# Antibody Fv edits against FeS cluster biogenesis domain-containing protein

Target, FeS cluster biogenesis domain-containing protein: MKYLIDAIMDIAKENPDGFTIELSTLLKVEKGFSIAYKETQNCFGVDGLEIVIEHAKRHGNVVGGWLNEDNNLFYFDSVKILEDEREAIRLGIENEQIAIFDLTNLRLIKL

Starting Fv, with heavy (HC) and light (LC) chains each numbered sequentially: VH: QITLKESGPTLVKPTQTLTLTCTVSGFSETYYEDNWIRQPPGKALEWLGVINWMDSKLYNAAFMSRLTITKDNSKNQVVLTMNNMDPVDTATYYCARIDYDEDLEKKGYWGQGTLVTVSS VL: DIQMTQSPSSLSASVGDRVTITCKASQDIDKKLAWYQQKPGKAPKLLIYDTSTRETGVPDRFSGSGYGTDFTFTISSLQPEDIATYFCQQTYKGPSTFGQGTKLEIK

In silico complex, binder last:
Amino acid sequence: MKYLIDAIMDIAKENPDGFTIELSTLLKVEKGFSIAYKETQNCFGVDGLEIVIEHAKRHGNVVGGWLNEDNNLFYFDSVKILEDEREAIRLGIENEQIAIFDLTNLRLIKL
Amino acid sequence: QITLKESGPTLVKPTQTLTLTCTVSGFSETYYEDNWIRQPPGKALEWLGVINWMDSKLYNAAFMSRLTITKDNSKNQVVLTMNNMDPVDTATYYCARIDYDEDLEKKGYWGQGTLVTVSS
Amino acid sequence: DIQMTQSPSSLSASVGDRVTITCKASQDIDKKLAWYQQKPGKAPKLLIYDTSTRETGVPDRFSGSGYGTDFTFTISSLQPEDIATYFCQQTYKGPSTFGQGTKLEIK
Repeated sequence: MKYLIDAIMDIAKENPDGFTIELSTLLKVEKGFSIAYKETQNCFGVDGLEIVIEHAKRHGNVVGGWLNEDNNLFYFDSVKILEDEREAIRLGIENEQIAIFDLTNLRLIKL
Repeated sequence: QITLKESGPTLVKPTQTLTLTCTVSGFSETYYEDNWIRQPPGKALEWLGVINWMDSKLYNAAFMSRLTITKDNSKNQVVLTMNNMDPVDTATYYCARIDYDEDLEKKGYWGQGTLVTVSS
Repeated sequence: DIQMTQSPSSLSASVGDRVTITCKASQDIDKKLAWYQQKPGKAPKLLIYDTSTRETGVPDRFSGSGYGTDFTFTISSLQPEDIATYFCQQTYKGPSTFGQGTKLEIK
């Protein structure tokens, strides 16, 4: 846990606009659609990141961070990666997300 | 190892803007979270918001419309600004830092607090 | 918002007694609960975080347990200097919220 928190904090510092990483490798996820899980919304601080990491380990094994340009807050998310846009949109709606991210084309898809 | 001290006015009039400054002295860790918390006389603590080492912020939604937290890194200061003060905002205001050491264990540091009275 | 409810609101005990205070969260907060001591006229002091981890320098007589929504703070043998108000805090989700406090007095 401490290793992952420290690594992700360093990645966040170097990527203020956002990132998406796979926990087993700490490598960037560069393809597919990123869908945040509802359960980790509003987790904050180091305590919140710990919760996000534990959720990700039990689910998609991917953690994302992104800057919400509307309120200037940086969020950590447990995310699921899907290849199919239609399935990604459905899962985003199911998780009550206002948007999902297309990693392949670097575009936000508002729901 | 660190000391926090709140400074600012102790009396403000209704509708005025409160500005409190938290000055941080001493050695601190790379990862930290600076909180503003208030305590009305005889009542529970109320969390107002937080700003961390990356300038990421989160505000209590109840105060979000009139609350701003900023940092002045050149002076090692964290600043609370709260608009449109009302007598119900009379409280002791604290700044508090949670430091995370190299093992990510927490150390909590609180200022002594400053009583702010909102009265005509 | 996650509401934190403490019980009891006040408590009288004798030196040497075992003291137990409970804190209930309105929703699951995992282990993300802290306990604070606030002596009269002083700022709160962090005693315990993550349910059961004592901050450096906190005496062994202070302990915590629980998970999810139900948490317990214990003083194993009450000392005269432990007269204070004790607060729980959830650090799981924003906004962070505190219990209303438990005032502890010595008989």

All structures and binding outcomes were computed predictions, not measurements.

## HC p.Asp103Gln and LC p.Asp50Lys

HC p.Asp103Gln with LC p.Asp50Lys scored far below the starting design, the initial reference. HC Asp103 had contacted target Lys2, and LC Asp50 had sat near target Asp47 and Glu50. Lysine would seem to suit those acids, but the variant could not be placed reliably, leaving the loss unexplained.

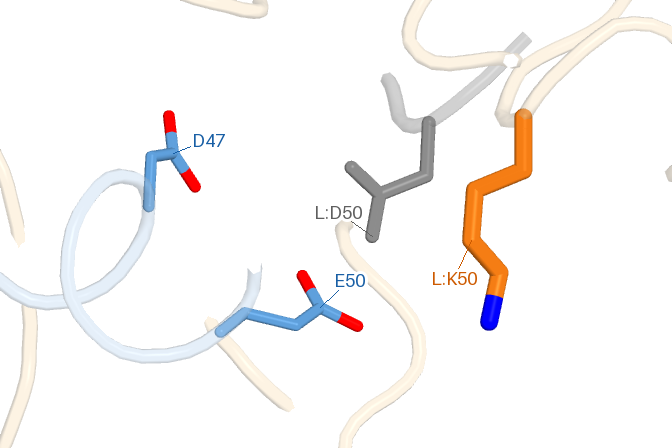
LC p.Asp50Lys is shown with target Asp47 and Glu50 (old side chain gray, new orange, target blue). Here and below, any dashes link polar atoms that lie close in one sampled model; the text follows the consensus of the predictions, so the two can differ.

## LC p.Asp50Glu and LC p.Thr91Ile

Predicted binding was greatly reduced by LC p.Asp50Glu with LC p.Thr91Ile. Glutamate kept the negative charge that had faced the target's acids, while isoleucine lacked the hydroxyl that had hydrogen-bonded to target Asp47. Either could have mattered, and no dependable complex emerged.

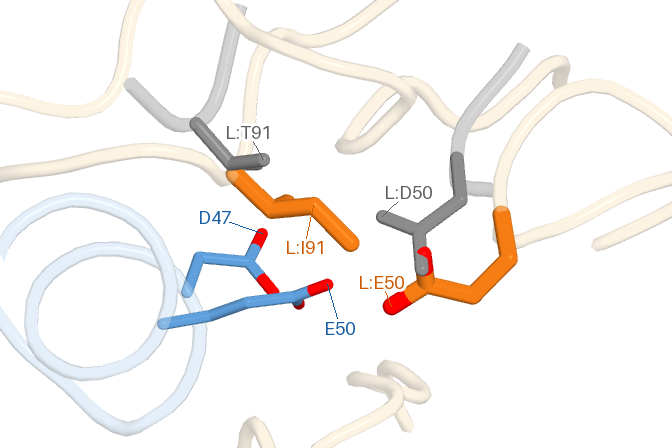
LC p.Thr91Ile and LC p.Asp50Glu are overlaid on the reference pose beside target Asp47 and Glu50.

## HC p.Trp53Phe and LC p.Thr53Asn

HC p.Trp53Phe with LC p.Thr53Asn came out ahead in the prediction and became the reference. In CDR-H2, tryptophan had lain against target Met9 and Val46; phenylalanine kept the Met9 contact. LC position 53 had no consistent partner before or after.

The smaller ring may have let its neighbours settle differently, although neither edit was tested alone. HC Tyr31 reached target Val46, HC Met54 traded target Ala12 for Phe74, and HC Tyr100 hydrogen-bonded to target Asp47. HC Glu33 and HC Asp103 lost their hydrogen bonds to the target.

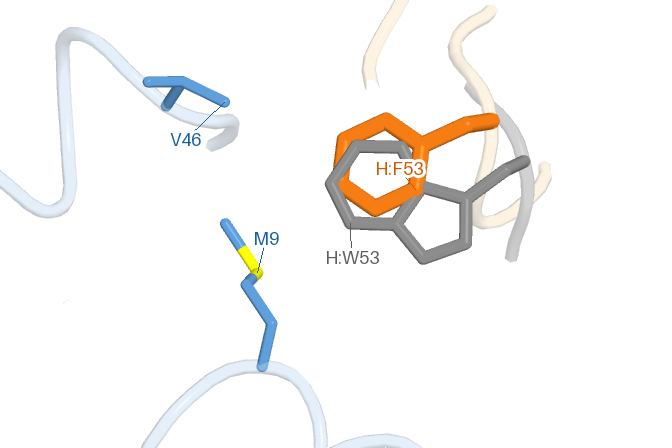
HC p.Trp53Phe is shown with target Met9 and Val46.

## LC p.Lys32Ala

With LC p.Lys32Ala, predicted affinity decreased sharply. This CDR-L1 lysine had rested against target Asp47 and Ile51 and formed salt bridges with Asp47 and Glu50. Alanine removed both reach and charge, which plausibly explained why the binding mode became uncertain.

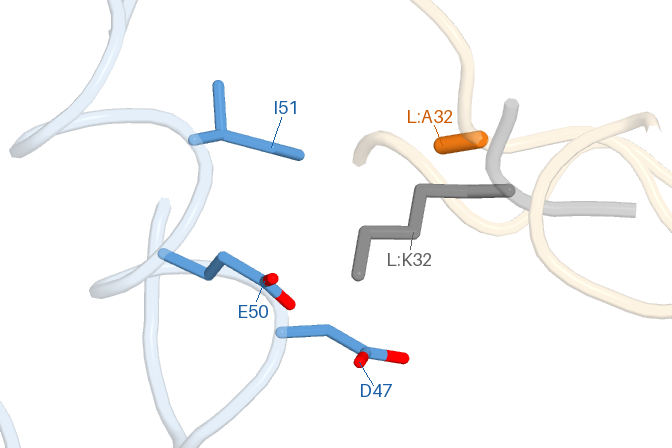
LC p.Lys32Ala is shown with target Asp47, Glu50 and Ile51.

## HC p.Asp55Ile and HC p.Tyr100Trp

The variant carrying HC p.Asp55Ile and HC p.Tyr100Trp was far inferior by the score. The HC Asp55 backbone had bonded to target Asn72. HC Tyr100, in CDR-H3, had combined packing against target Val46 with a hydrogen bond to Asp47. A bulkier ring without the hydroxyl may have fitted poorly, but there was no trustworthy structure to check.

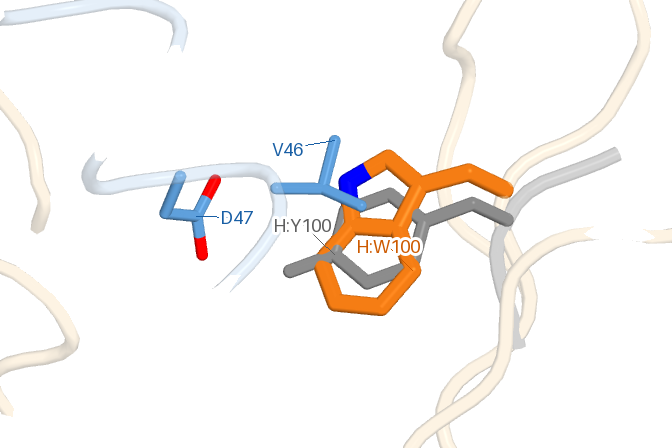
HC p.Tyr100Trp is shown with target Val46 and Asp47.

## HC p.Glu33Val and HC p.Phe53Glu

Together, HC p.Glu33Val and HC p.Phe53Glu came out far behind in the prediction. HC position 33 remained marginal, grazing target Phe44 instead of Gly45 and Val46. HC Glu53 only brushed target Met9, so replacing a ring with a charge beside this nonpolar residue was a likely cost. LC Lys32 also lost its packing against target Asp47.

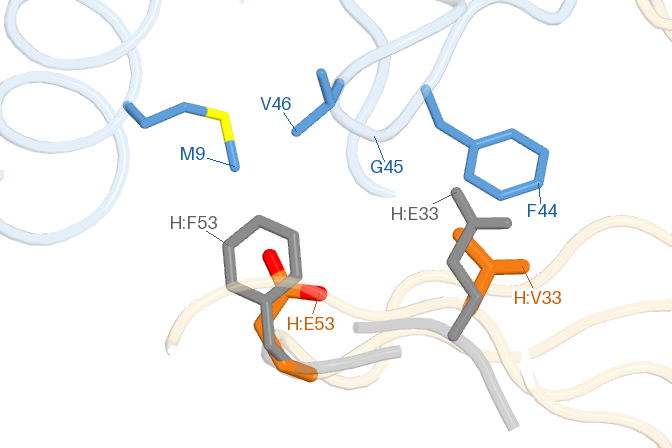
HC p.Phe53Glu and HC p.Glu33Val are shown with target Met9, Phe44, Gly45 and Val46.

## HC p.Tyr31Val and HC p.Lys57Trp

HC p.Tyr31Val with HC p.Lys57Trp scored below the reference. The CDR-H1 tyrosine had hydrogen-bonded to target Asp6 and covered Met9 and Val46, whereas valine contacted Lys2. HC Trp57 kept the backbone bond to target Asn72 and added packing against Asn71 and Asn72. These gains apparently failed to offset losing the tyrosine, along with hydrogen bonds from HC Ser56 and HC Tyr100.

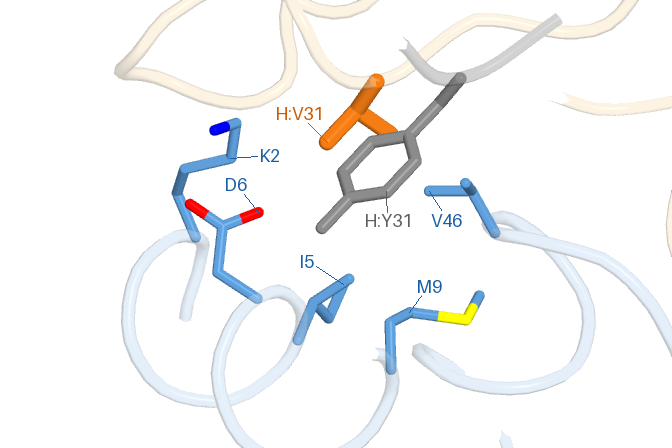
HC p.Tyr31Val is shown with target Lys2, Ile5, Asp6, Met9 and Val46.

## HC p.Asp55Leu

On its own, HC p.Asp55Leu reduced predicted binding. The hydrogen bond to target Asn72 gave way to a glancing contact. Because that bond had used the binder's backbone, aspartate may have helped indirectly by shaping the CDR-H2 turn.

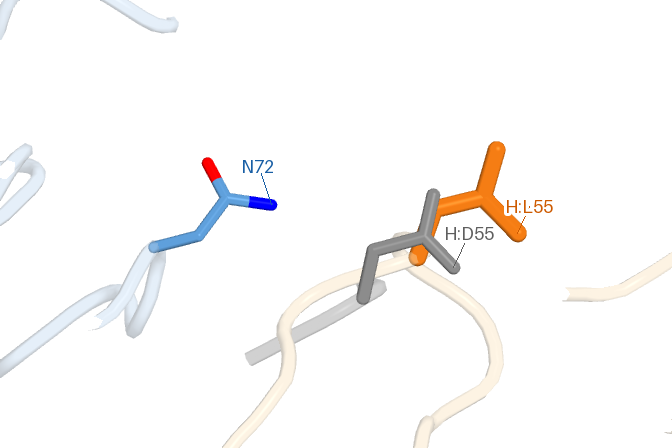
HC p.Asp55Leu is shown with target Asn72.

## LC p.Lys32Phe

Predicted affinity increased with LC p.Lys32Phe, which was carried forward. Phenylalanine gave up the salt bridges but stayed against target Asp47 and Ile51. LC Lys93 gained contact with target Cys43, and LC Asp50 no longer sat near the like charge of target Glu50. Set beside the alanine variant, this suggested that filling the space at LC position 32 mattered more than pairing charges.

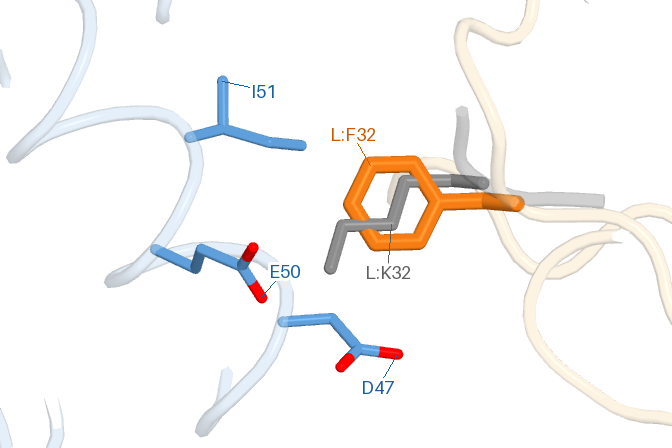
LC p.Lys32Phe is shown with target Asp47, Glu50 and Ile51.

## HC p.Ser56Asn and LC p.Pro95Arg

HC p.Ser56Asn with LC p.Pro95Arg was superior by the score, and both edits entered the reference. Asparagine preserved serine's hydrogen bond to the target Phe74 backbone and also reached Phe44 and Leu73. That packing may have outweighed losing the backbone bonds from HC Asp55 and HC Lys57 to target Asn72. LC position 95 made no lasting contact in either form, though an indirect effect remained possible.

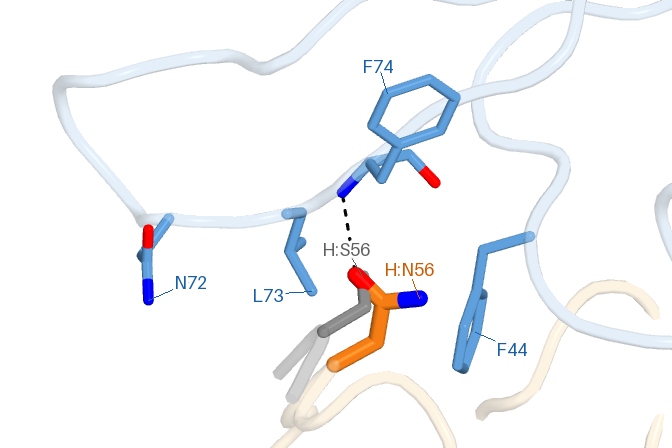
HC p.Ser56Asn is shown with target Phe44, Asn72, Leu73 and Phe74.

## HC p.Asp55Leu and HC p.Glu102Trp

Combining HC p.Asp55Leu with HC p.Glu102Trp greatly decreased predicted affinity. The original residues had only skimmed target Asn72 and Lys2, respectively, and the variant had no reliable placement. The leucine had already been unfavorable alone, but the contacts did not explain so large a drop.

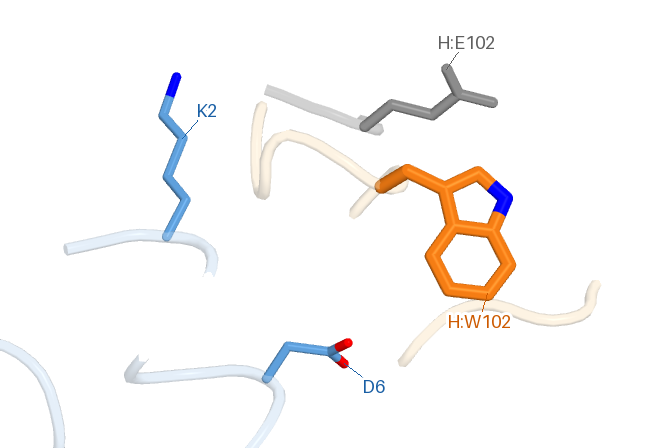
HC p.Glu102Trp is shown with target Lys2 and Asp6.

## HC p.Leu58Arg and HC p.Asp103Leu

HC p.Leu58Arg with HC p.Asp103Leu fell far behind in the prediction. HC Leu58 had made a hydrophobic contact with target Phe44, while HC Asp103 had hardly engaged target Lys2. A long, charged arginine beside Phe44 was the likelier problem, although the modelled complex was too uncertain to confirm it.

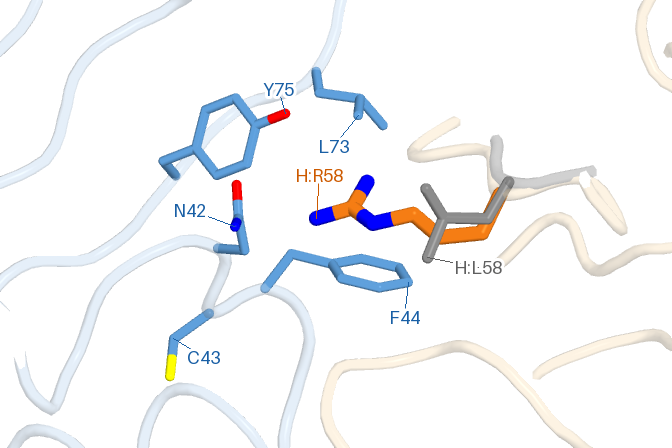
HC p.Leu58Arg is overlaid on the reference pose beside target Asn42, Cys43, Phe44, Leu73 and Tyr75.

## LC p.Lys31Leu and LC p.Tyr92Leu

The pair LC p.Lys31Leu and LC p.Tyr92Leu scored far below the reference. The lysine's salt bridge to target Glu50 and the tyrosine's contact with target Ile51 both disappeared. Neither leucine found a consistent partner, suggesting that hydrophobicity alone could not replace a charge and a broad ring along this helix.

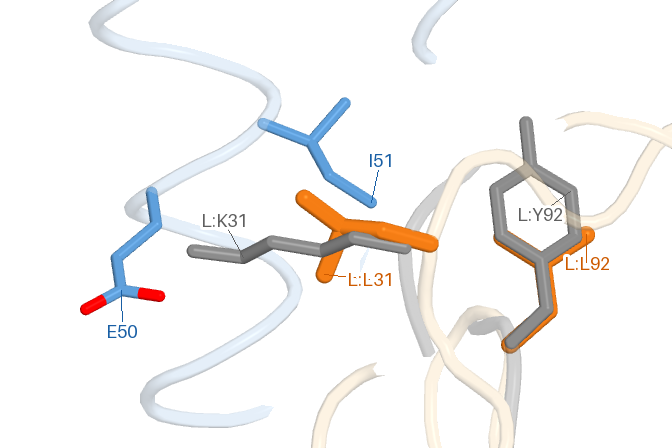
LC p.Tyr92Leu and LC p.Lys31Leu are shown with target Glu50 and Ile51.

## HC p.Tyr31Lys and HC p.Asp55Thr

Predicted binding was much reduced with HC p.Tyr31Lys and HC p.Asp55Thr. Lysine formed salt bridges with target Asp6 and Asp10 and still touched Met9, but lost Val46. Threonine made no stable contact. HC Phe53 also left target Val46, and HC Met54 left target Phe74, so the new charge pairs apparently could not compensate for disturbed packing or the loss of HC Asp55.

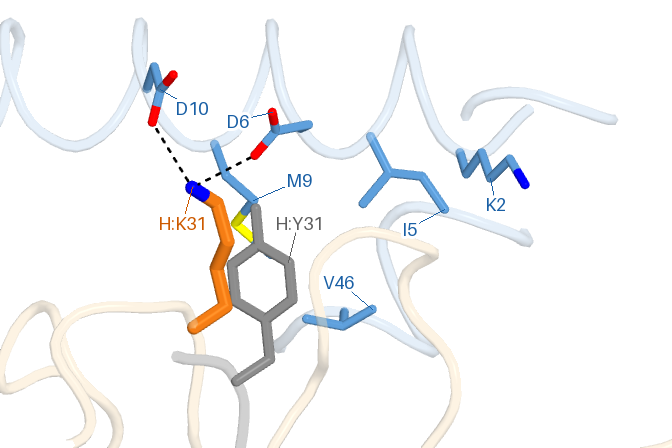
HC p.Tyr31Lys is shown with target Lys2, Ile5, Asp6, Met9, Asp10 and Val46.

## HC p.Thr30Glu and HC p.Asp103Leu

HC p.Thr30Glu with HC p.Asp103Leu scored above the reference and replaced it. Where threonine had lacked a steady partner, glutamate formed a salt bridge with target Lys13, despite nearby Asp10. HC Leu103 only grazed target Lys2, as aspartate had, and LC Lys93 gained contact with target Asn42. The salt bridge was a plausible source of the gain, but it was not tested separately.

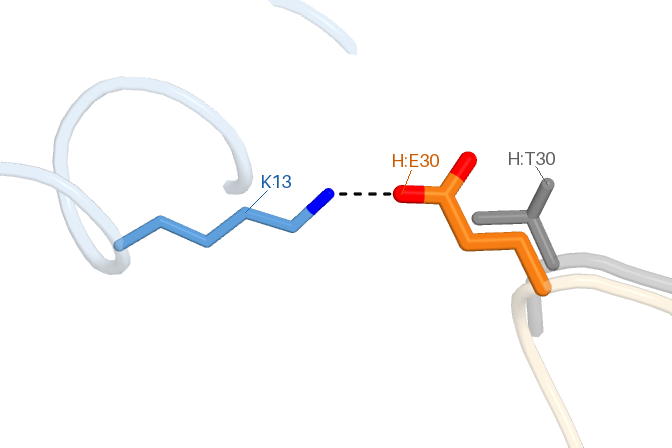
HC p.Thr30Glu is shown with target Lys13.

## HC p.Asn52Lys and HC p.Leu58Met

HC p.Asn52Lys with HC p.Leu58Met proved far inferior by the score. Asparagine had lightly touched target Gly45, and leucine had leaned against target Phe44 and Leu73. Lysine may have crowded the site, or flexible methionine may have packed less well; the prediction settled on no convincing arrangement.

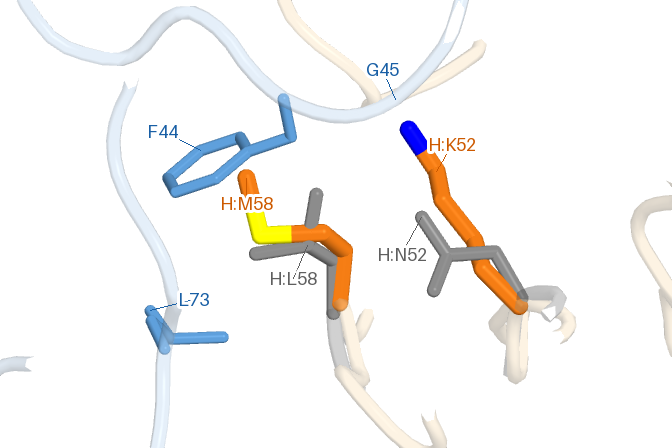
HC p.Leu58Met and HC p.Asn52Lys are overlaid on the reference pose beside target Phe44, Gly45 and Leu73.

## HC p.Glu30Asp and HC p.Asn56Trp

With HC p.Glu30Asp and HC p.Asn56Trp, predicted affinity decreased steeply. The shorter acid lost the bridge to target Lys13. Tryptophan contacted target Ala12, Phe44, Phe74 and Phe76 but forfeited the bond to the Phe74 backbone. The binder shifted, perhaps to accommodate the ring, and HC Tyr31 and HC Phe53 both lost target Val46.

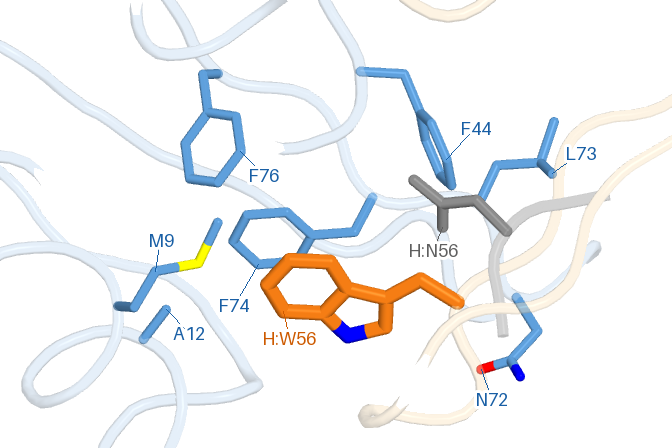
HC p.Asn56Trp is shown with target Met9, Ala12, Phe44, Asn72, Leu73, Phe74 and Phe76.

## The final design and the target's preferences

The best design came out far ahead of the start in the prediction, with a confidently modelled interface. It carried HC p.Thr30Glu, p.Trp53Phe, p.Ser56Asn and p.Asp103Leu, together with LC p.Lys32Phe, p.Thr53Asn and p.Pro95Arg.

Final sequence: VH: QITLKESGPTLVKPTQTLTLTCTVSGFSEEYYEDNWIRQPPGKALEWLGVINFMDNKLYNAAFMSRLTITKDNSKNQVVLTMNNMDPVDTATYYCARIDYDELLEKKGYWGQGTLVTVSS VL: DIQMTQSPSSLSASVGDRVTITCKASQDIDKFLAWYQQKPGKAPKLLIYDTSNRETGVPDRFSGSGYGTDFTFTISSLQPEDIATYFCQQTYKGRSTFGQGTKLEIK

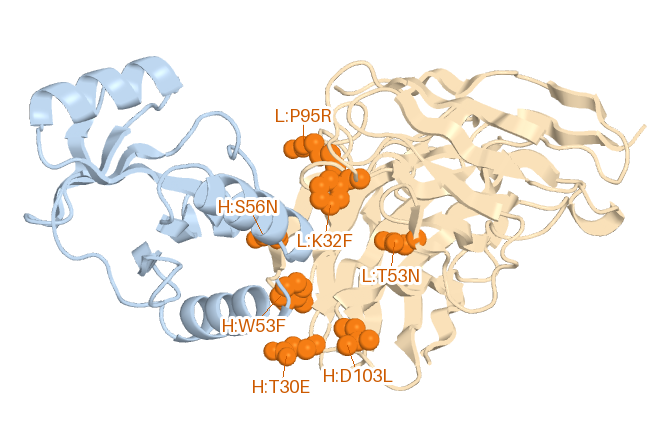
The final complex is shown with the target pale blue, the binder pale orange and the changed side chains as orange spheres.

The predictions favored aromatic rings against the target's helices: HC Tyr31 and HC Phe53 over Met9 and Val46, HC Tyr100 at Val46 and Asp47, and LC Phe32 and LC Tyr92 against Ile51. Around target Phe44, Leu73 and Phe74, they favored nonpolar HC Met54 and HC Leu58, with a compact hydrogen-bonding residue at HC position 56 and aspartate retained at HC position 55. Complementary charges completed the interface, with HC Glu30, HC Lys106 and LC Lys31 facing target Lys13, Asp47 and Glu50, respectively.

The clearest things to avoid in the predictions were alanine at LC position 32 and leucine at HC position 55. Paired edits also argued, less directly, against charges at HC positions 31, 53 and 58, and against tryptophan at HC positions 56 and 100.